# Editing a minibinder against holo-[acyl-carrier-protein] synthase

The binder covers a face of β-strands on holo-[acyl-carrier-protein] synthase from Mycoplasmatota, where hydrophobic side chains lie among serines and charged residues. All structures and binding outcomes here are computer predictions, not measurements.

Target: MVGIDLVKVSRFNNKTDEFVKKILSDYEQKIFKEVHPDKKPLFLARAWALKEAIFKADNSQADFSKIVVYKKDNKWCSNGFELSISHEGSLLIAIAIKKGKNEC

Starting binder, 73 residues: NDDDDDDDDRRRRAAAGGSSSEYSRLIRMFADELLEAAKELEDDPGLDDDEFDRAAQRKMDRVAAKIRRRLAN

Predicted structure:
């Protein structure tokens, strides 16, 4: 119901294509290809932290490649969850709350 | 720091929408609290990655408990 994850963005430098395919959905992988190389570690770290938080909030969300996270109206979103990120320098924190059946 | 502006909810939309849920405000507040605590841990040069992760986990557990209590009310 509530999940939190903290990551150091620098730990996501130089990740392999295999790692990327394991954690990003197809939608996110298409976006990732177009991300500036300097921002790819942040993209991966953010996706990982959000999906770890989602998994901790709902353990049925174990396959990160099937979780889609996206930004809408300057807010991070994933179906069925309320999300928040706080990020400064190399530190990024994600919090997820599983919404009830009446979500949104 | 273009990345920070893109990813940071802190300044956010809590007031602007007028419709932001109690969930949004609650988790933004605690995400910011955790970030500040993590910055203090990172400033400690004596912590290796495992020690940092353990200390951070204790802080995350406390904040998760606070969130659960607020949602129960």
């Amino acid at each position: 119901m509530v999940g939190i994850d903290l990551v150091k963005v620098s730990r996501f430098n130089n990740k392999t294509d295999e790692f990327v395919k394991k954690i990003l959905s197809d939608y996110e992988q298409k976006i990732f290809k177009e991300v500036h190389p300097d921002k790819k570690p942040l993209f991966l770290a953010r996706a990982w932290a959000l999906k770890e938080a989602i998994f901790k909030a709902d353990n049925s969300q174990a396959d990160f490649s099937k979780i889609v996270v996206y930004k809408k109206d300057n807010k991070w979103c994933s179906n069925g969850f309320e999300l928040s990120i706080s990020h400064e320098g190399s530190l990024l924190i994600a919090i997820a709350i599983k919404k009830g059946k009446n979500e949104c | 720091n273009d990345d920070d502006d893109d990813d940071d909810d802190r300044r956010r939309r809590a007031a602007a929408g007028g419709s932001s849920s109690e969930y949004s405000r609650l988790i933004r507040m605690f995400a910011d609290e955790l970030l500040e605590a993590a910055k203090e841990l990172e400033d400690d040069p004596g912590l290796d990655d495992d020690e940092f992760d353990r200390a951070a986990q204790r802080k995350m557990d406390r904040v998760a408990a606070k969130i659960r209590r607020r949602l129960a009310n």

The binder's second and third helices lie across the target's Val2, Ile4, Leu6, Leu91, Ile93, Ile95 and Ile97, while its highly charged first helix reaches the target's Lys39 and Arg46. Each trial edits the baseline, the best design so far. Residues belong to the binder unless assigned to the target.

## Trial 1: Glu42Lys + Gln57Pro

Q: Would this variant be predicted to lose its grip on the target?

A: Yes, severely, so the baseline stays. Glu42, in helix 2, packs against the target's Leu91, and Gln57, in helix 3, grazes the target's Lys56. The variant has no reliable bound arrangement. Proline may disrupt helix 3, but the charge reversal could also contribute.

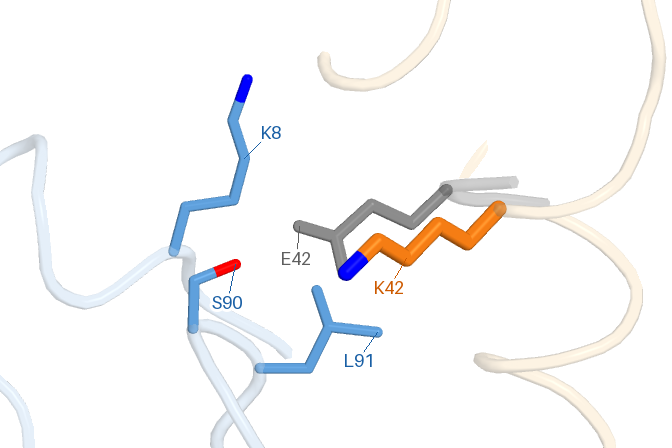
Glu42Lys beside the target's Lys8, Ser90 and Leu91, with the old side chain gray, the new one orange and target residues blue. Here and below, any dashes link polar atoms that lie close in one sampled model; some don't hold up in repeat predictions, and the text doesn't count them.

## Trial 2: Glu42His

Q: Is Glu42His expected to increase affinity?

A: Yes, an increase is expected, and the edit is kept. Histidine packs against the target's Leu91 as glutamate does, and its largely neutral ring may suit that hydrophobic neighbour better. Ser24 gains a hydrogen bond to the target's Lys75, while Asp9 and Arg10 lose their bonds to the target's Ile85 and Glu88.

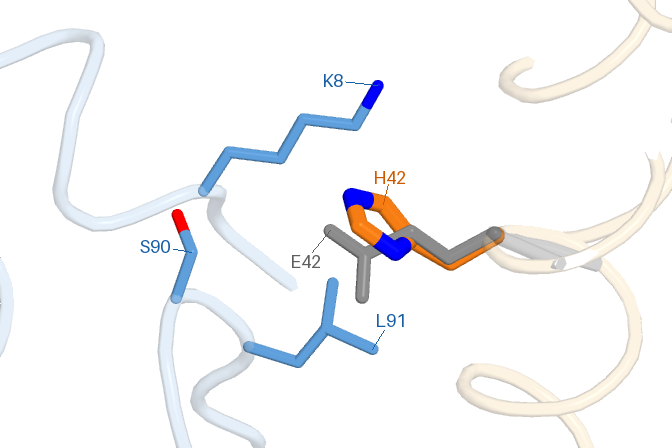
Glu42His beside the target's Lys8, Ser90 and Leu91.

## Trial 3: Arg12Ser + Tyr23Ala

Q: Would this be a stronger or a weaker candidate for binding?

A: Stronger, by prediction, and both edits are kept. In the baseline, neither Arg12 in helix 1 nor Tyr23 in helix 2 holds a lasting contact. Ser12 brushes the target's Asn74, and Ala23 the target's Ile97. Shedding unused bulk may help, though neither edit can be credited alone.

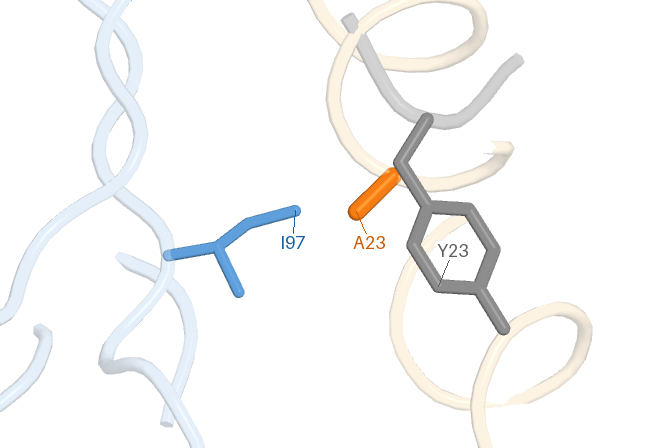
Tyr23Ala beside the target's Ile97.

## Trial 4: Leu35Ile + Glu36Asp

Q: How do these edits affect the modelled bound state?

A: It is greatly destabilised, and both are dropped. Leu35, midway along helix 2, packs against the target's Ser86, His87, Leu91 and Ile93. Isoleucine trades the target's His87 and Leu91 for its Glu88, perhaps because branching near the backbone fits poorly. Asp36 escapes the like charge of the target's Glu88, but any relief is outweighed.

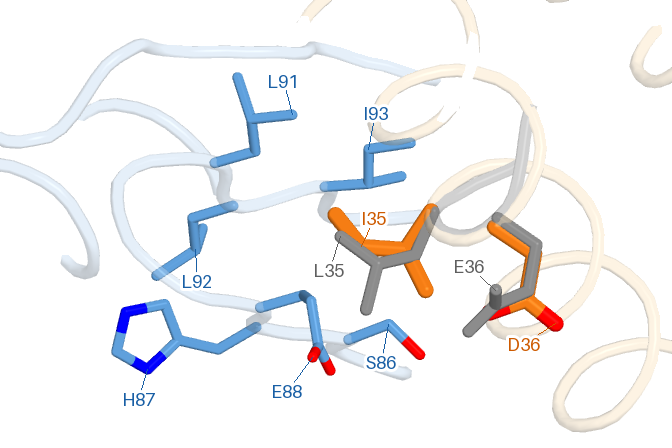
Leu35Ile + Glu36Asp beside the target's Ser86, His87, Glu88, Leu91 and Ile93.

## Trial 5: Ala31Pro + Leu34Thr

Q: Would the predicted grip loosen with this pair?

A: Yes, greatly, so the baseline stands. Pro31 loses alanine's packing on the target's Ile95. Thr34 keeps leucine's contact with the target's Ile93 but not with its Ile4, and the binder shifts. Proline probably distorts helix 2, while the smaller, polar threonine may cover the isoleucines poorly.

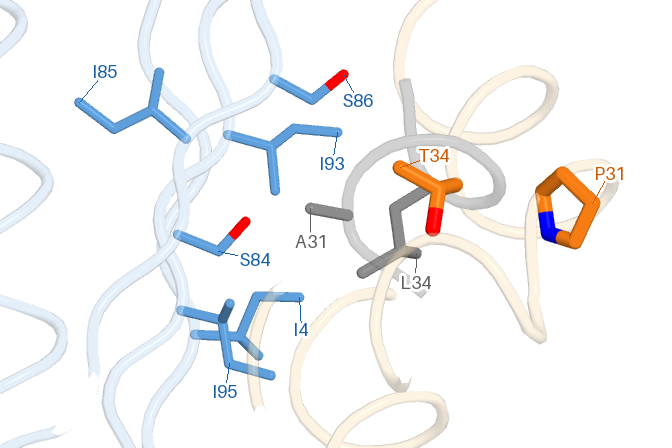
Ala31Pro + Leu34Thr beside the target's Ile4, Ile93 and Ile95.

## Trial 6: Asp7Lys + Val63Trp

Q: Should we expect higher affinity from these edits?

A: No, a large decrease is expected, and they are discarded. Position 7, in helix 1, has no persistent contact either way. Val63, in helix 3, packs against the target's Ile4, which tryptophan only grazes. The bulky ring may not fit, though the charge reversal is not tested separately.

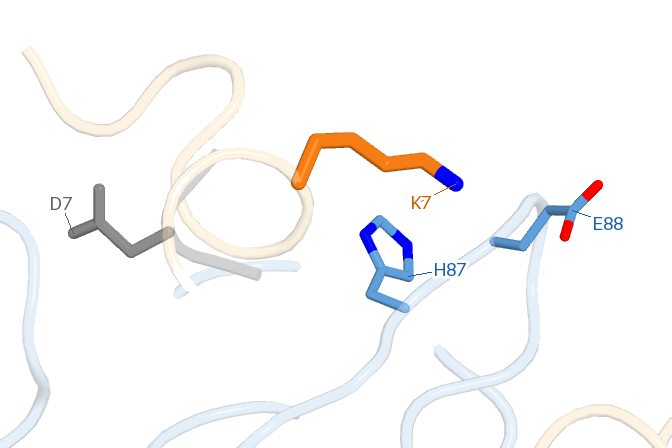
Asp7Lys near the target's His87 and Glu88, with the old binder overlaid on the new pose.

## Trial 7: Arg10Glu + Asp49Glu

Q: Does this pair make a stronger or a weaker candidate?

A: A stronger one, the prediction suggests, and both edits join the baseline. Arg10, in helix 1, brushes the target's His87 and Glu88, and Asp49, in helix 3, brushes the target's Lys8. Neither glutamate holds a lasting contact, so the contacts leave the gain unexplained.

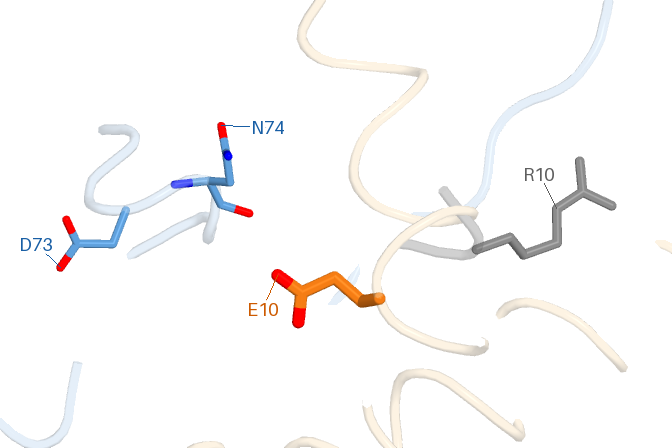
Arg10Glu near the target's Asp73 and Asn74, with the old binder overlaid on the new pose.

## Trial 8: Asp32Asn + Leu35Val

Q: What is the computed impact on the bound state?

A: It is strongly destabilised, and neither edit is kept. Asn32 loses aspartate's hydrogen bond to the target's Ser86, and Val35 keeps none of leucine's packing. The binder shifts, pulling Ala31 off the target's Ile95. A weaker hydrogen-bond acceptor and a shorter side chain could each loosen helix 2.

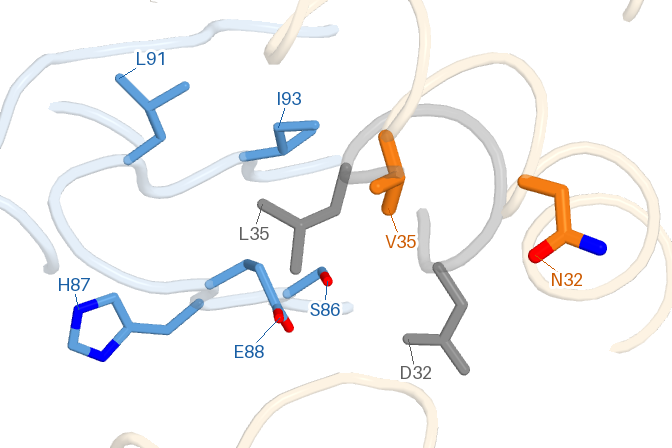
Asp32Asn + Leu35Val beside the target's Ser86, His87, Glu88, Leu91 and Ile93.

## Trial 9: Leu35Val + Ala64Thr

Q: Would this variant lose grip in the model?

A: Yes, its modelled grip loosens sharply, and the baseline remains. Val35 loses leucine's contacts. In helix 3, Ala64 packs against the target's Ile4, whereas the larger threonine only skims the target's Val2 and Ile4. The binder moves, so both anchoring helices may be affected.

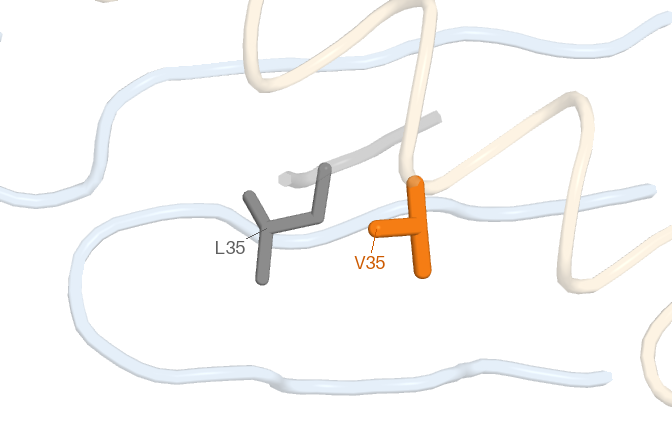
Leu35Val, with the old binder overlaid on the new pose.

## Trial 10: Arg28Ala + Leu35Val

Q: Is affinity expected to rise with these edits?

A: No, a steep fall is expected, and both are dropped. Arg28, in helix 2, lightly touches the target's Ser84. Neither Ala28 nor Val35 holds a contact, and the displaced Ile27 leaves the target's Glu82, Leu83 and Ile97. Either shortening could be responsible.

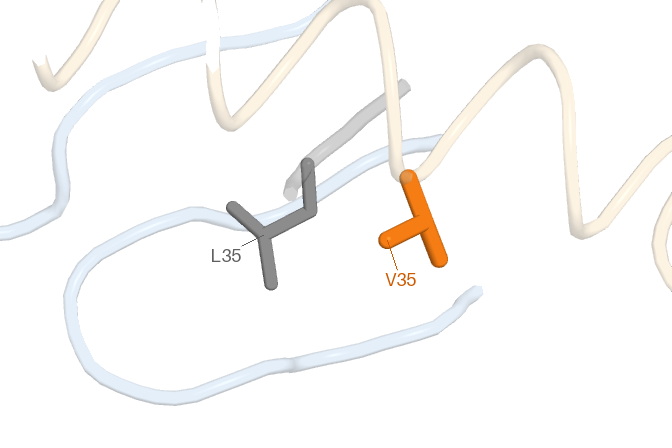
Leu35Val, with the old binder overlaid on the new pose.

## Trial 11: Leu35Val + Asn73Gln

Q: Is this a stronger or a weaker candidate?

A: Much weaker, by prediction, so the baseline holds. Position 73, at the binder's end, makes no lasting contact either way. Val35 only grazes the target's Glu88, and the shifted binder loses Asp32's bond to the target's Ser86. Valine is the likelier cause.

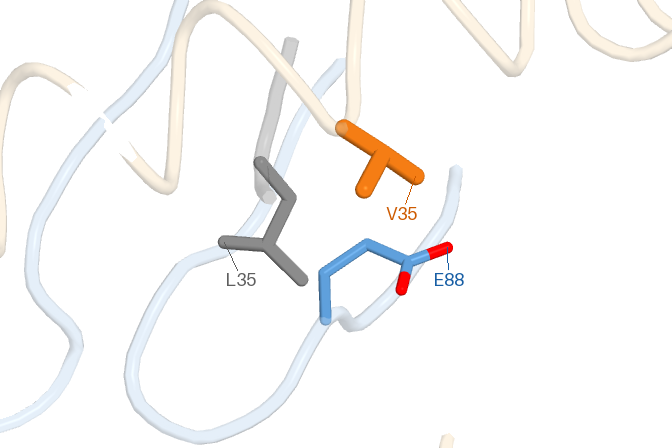
Leu35Val near the target's Glu88, with the old binder overlaid on the new pose.

## Trial 12: Arg28Ala

Q: How does Arg28Ala affect the predicted bound state?

A: It is greatly destabilised, and Arg28 stays. Alanine gives up only a slight contact with the target's Ser84, yet the binder moves. Ile27 leaves the target's Glu82 and Leu83, and Ala31 leaves the target's Ile95. Arginine's length or charge may help position helix 2, though its direct contact hardly explains so large an effect.

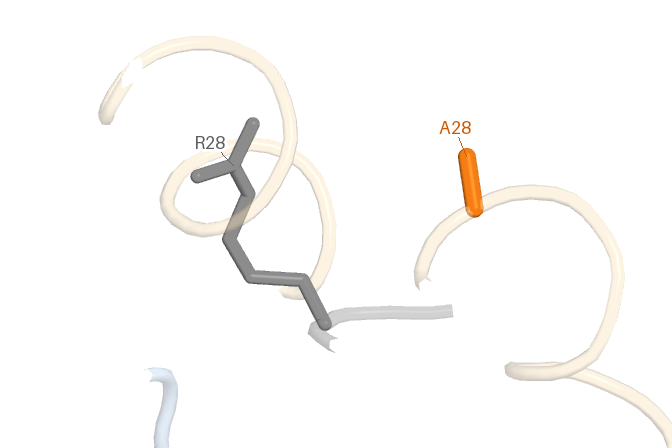
Arg28Ala, with the old binder overlaid on the new pose.

## Trial 13: Ser24Gln + Leu35Val

Q: Would these edits slacken the predicted grip?

A: Yes, greatly, and they are set aside. Ser24, early in helix 2, packs against the target's Glu82, whereas the longer glutamine merely brushes the target's Ser84. Val35 loses leucine's packing as the binder shifts. Glutamine's share of the loss is unclear.

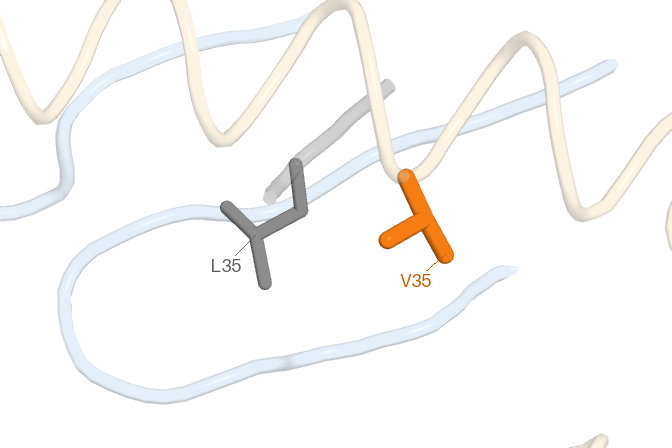
Leu35Val, with the old binder overlaid on the new pose.

## Trial 14: Ala23Tyr + His42Glu

Q: Is restoring these starting residues expected to increase affinity?

A: No, a large decrease is expected, so Ala23 and His42 remain. Tyr23 packs against the target's Lys99, where alanine brushes the target's Ile97. Glu42, like histidine, packs against the target's Leu91. The contacts explain little, but the result agrees with trials 2 and 3.

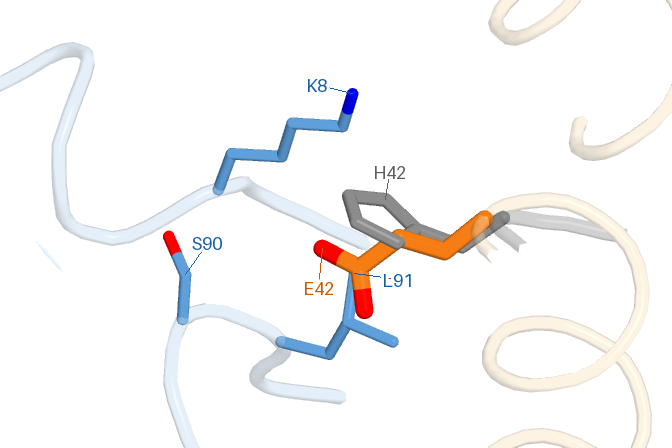
His42Glu beside the target's Lys8, Ser90 and Leu91.

## Trial 15: Glu33Arg + Leu35Val

Q: Would this variant be a stronger or a weaker candidate?

A: Neither; it is predicted to be about equivalent, and the baseline stays. Position 33, in helix 2, holds no contact either way. The binder shifts, but Val35 reaches all of leucine's partners plus the target's Glu88, while Lys39 loses its salt bridge to that glutamate. Arg33 may favour this seating indirectly, though the contacts do not show how.

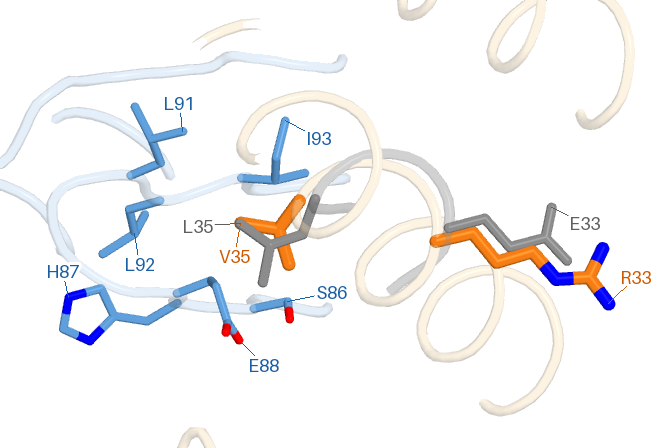
Glu33Arg + Leu35Val beside the target's Ser86, His87, Glu88, Leu91 and Ile93.

## Trial 16: Ile27Glu + Asp32Val

Q: What does this pair do to the modelled bound state?

A: It destabilises it heavily, and both edits are dropped. Ile27, in helix 2, packs against the target's Glu82, Leu83, Ser84, Ile95 and Ile97. Glu27 still packs on the target's Ile95 and hydrogen-bonds to its Ser84 and Ser86, while Val32 loses aspartate's bond to that Ser86. The binder shifts, and the new bonds apparently cannot replace what is lost.

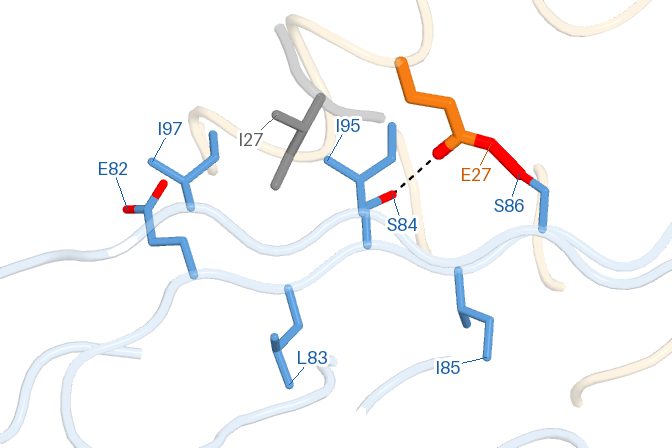
Ile27Glu beside the target's Glu82, Leu83, Ser84, Ser86, Ile95 and Ile97.

## Trial 17: Asp6Ala + Arg68Met

Q: Would this variant be predicted to lose grip?

A: No, its predicted grip stays about the same, and the baseline is retained. Ala6, in helix 1, gives up a faint contact with the target's Lys71. Met68, in helix 3, keeps arginine's packing on the target's Val2 but loses the hydrogen bond to its backbone, suggesting that the packing is enough.

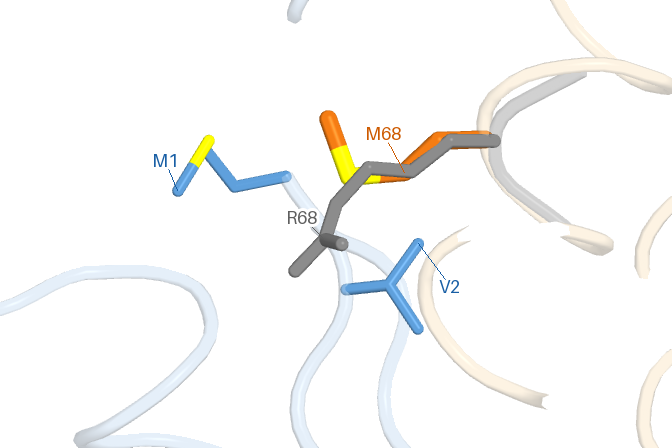
Arg68Met beside the target's Met1 and Val2.

## Trial 18: Leu35Val

Q: Is Leu35Val alone expected to increase affinity?

A: No, a large decrease is expected, and Leu35 stays. Valine loses the packing on the target's Ser86, His87, Leu91 and Ile93, and the binder shifts, detaching Ala31 and Asp32. This edit could thus account for the losses in its earlier pairings. Valine's shorter reach seems to make seating unreliable, although trial 15 shows that it can fit alongside Arg33.

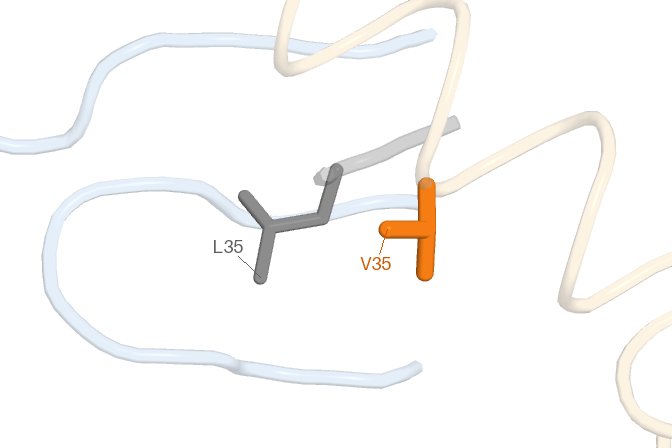
Leu35Val, with the old binder overlaid on the new pose.

## The best design

The best design comes from trial 7 and carries Arg10Glu + Arg12Ser + Tyr23Ala + Glu42His + Asp49Glu. It is predicted to bind far better than the starting design, with a confidently modelled interface.

Final binder: NDDDDDDDDERSRAAAGGSSSEASRLIRMFADELLEAAKELHDDPGLDEDEFDRAAQRKMDRVAAKIRRRLAN

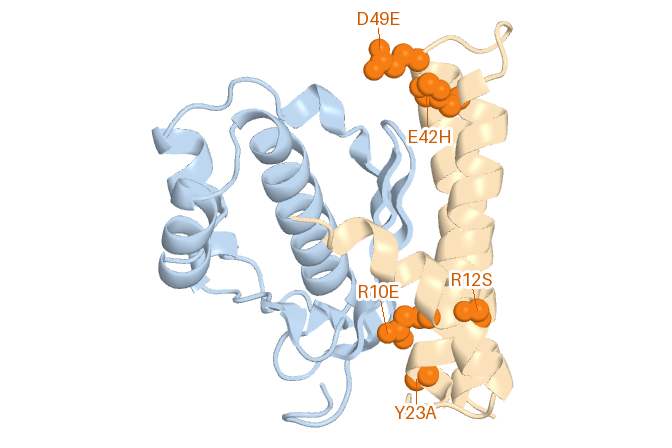
The whole final complex, with the target pale blue, the binder pale orange and side chains that differ from the start as orange spheres.

## What this target wants from a binder

The predictions favour a closely fitting hydrophobic face on helix 2. Leu35 covers the target's Ser86, His87, Leu91 and Ile93, while Ile27, Ala31 and Leu34 together cover the target's Ile4, Ile93, Ile95 and Ile97. Arg28 matters despite its slight contact, and Asp32 supplies a hydrogen bond to the target's Ser86.

In helix 3, Val63 and Ala64 fit compactly against the target's Ile4, and position 68 appears to accept arginine or methionine against the target's Val2. Phe52, Met60, Ile67 and Leu71 extend the hydrophobic face but are untested.

The predicted gains come from the margins, with histidine preferred to glutamate at 42. Ser12 with Ala23, and Glu10 with Glu49, are supported only as pairs.

The predictions argue against Arg28Ala, and against Leu35Val unless Arg33 accompanies it. On the weaker evidence of paired edits, they also disfavour prolines within the helices, isoleucine at 35, charged or polar residues at 27 and 34, loss of Asp32, and added bulk at 63.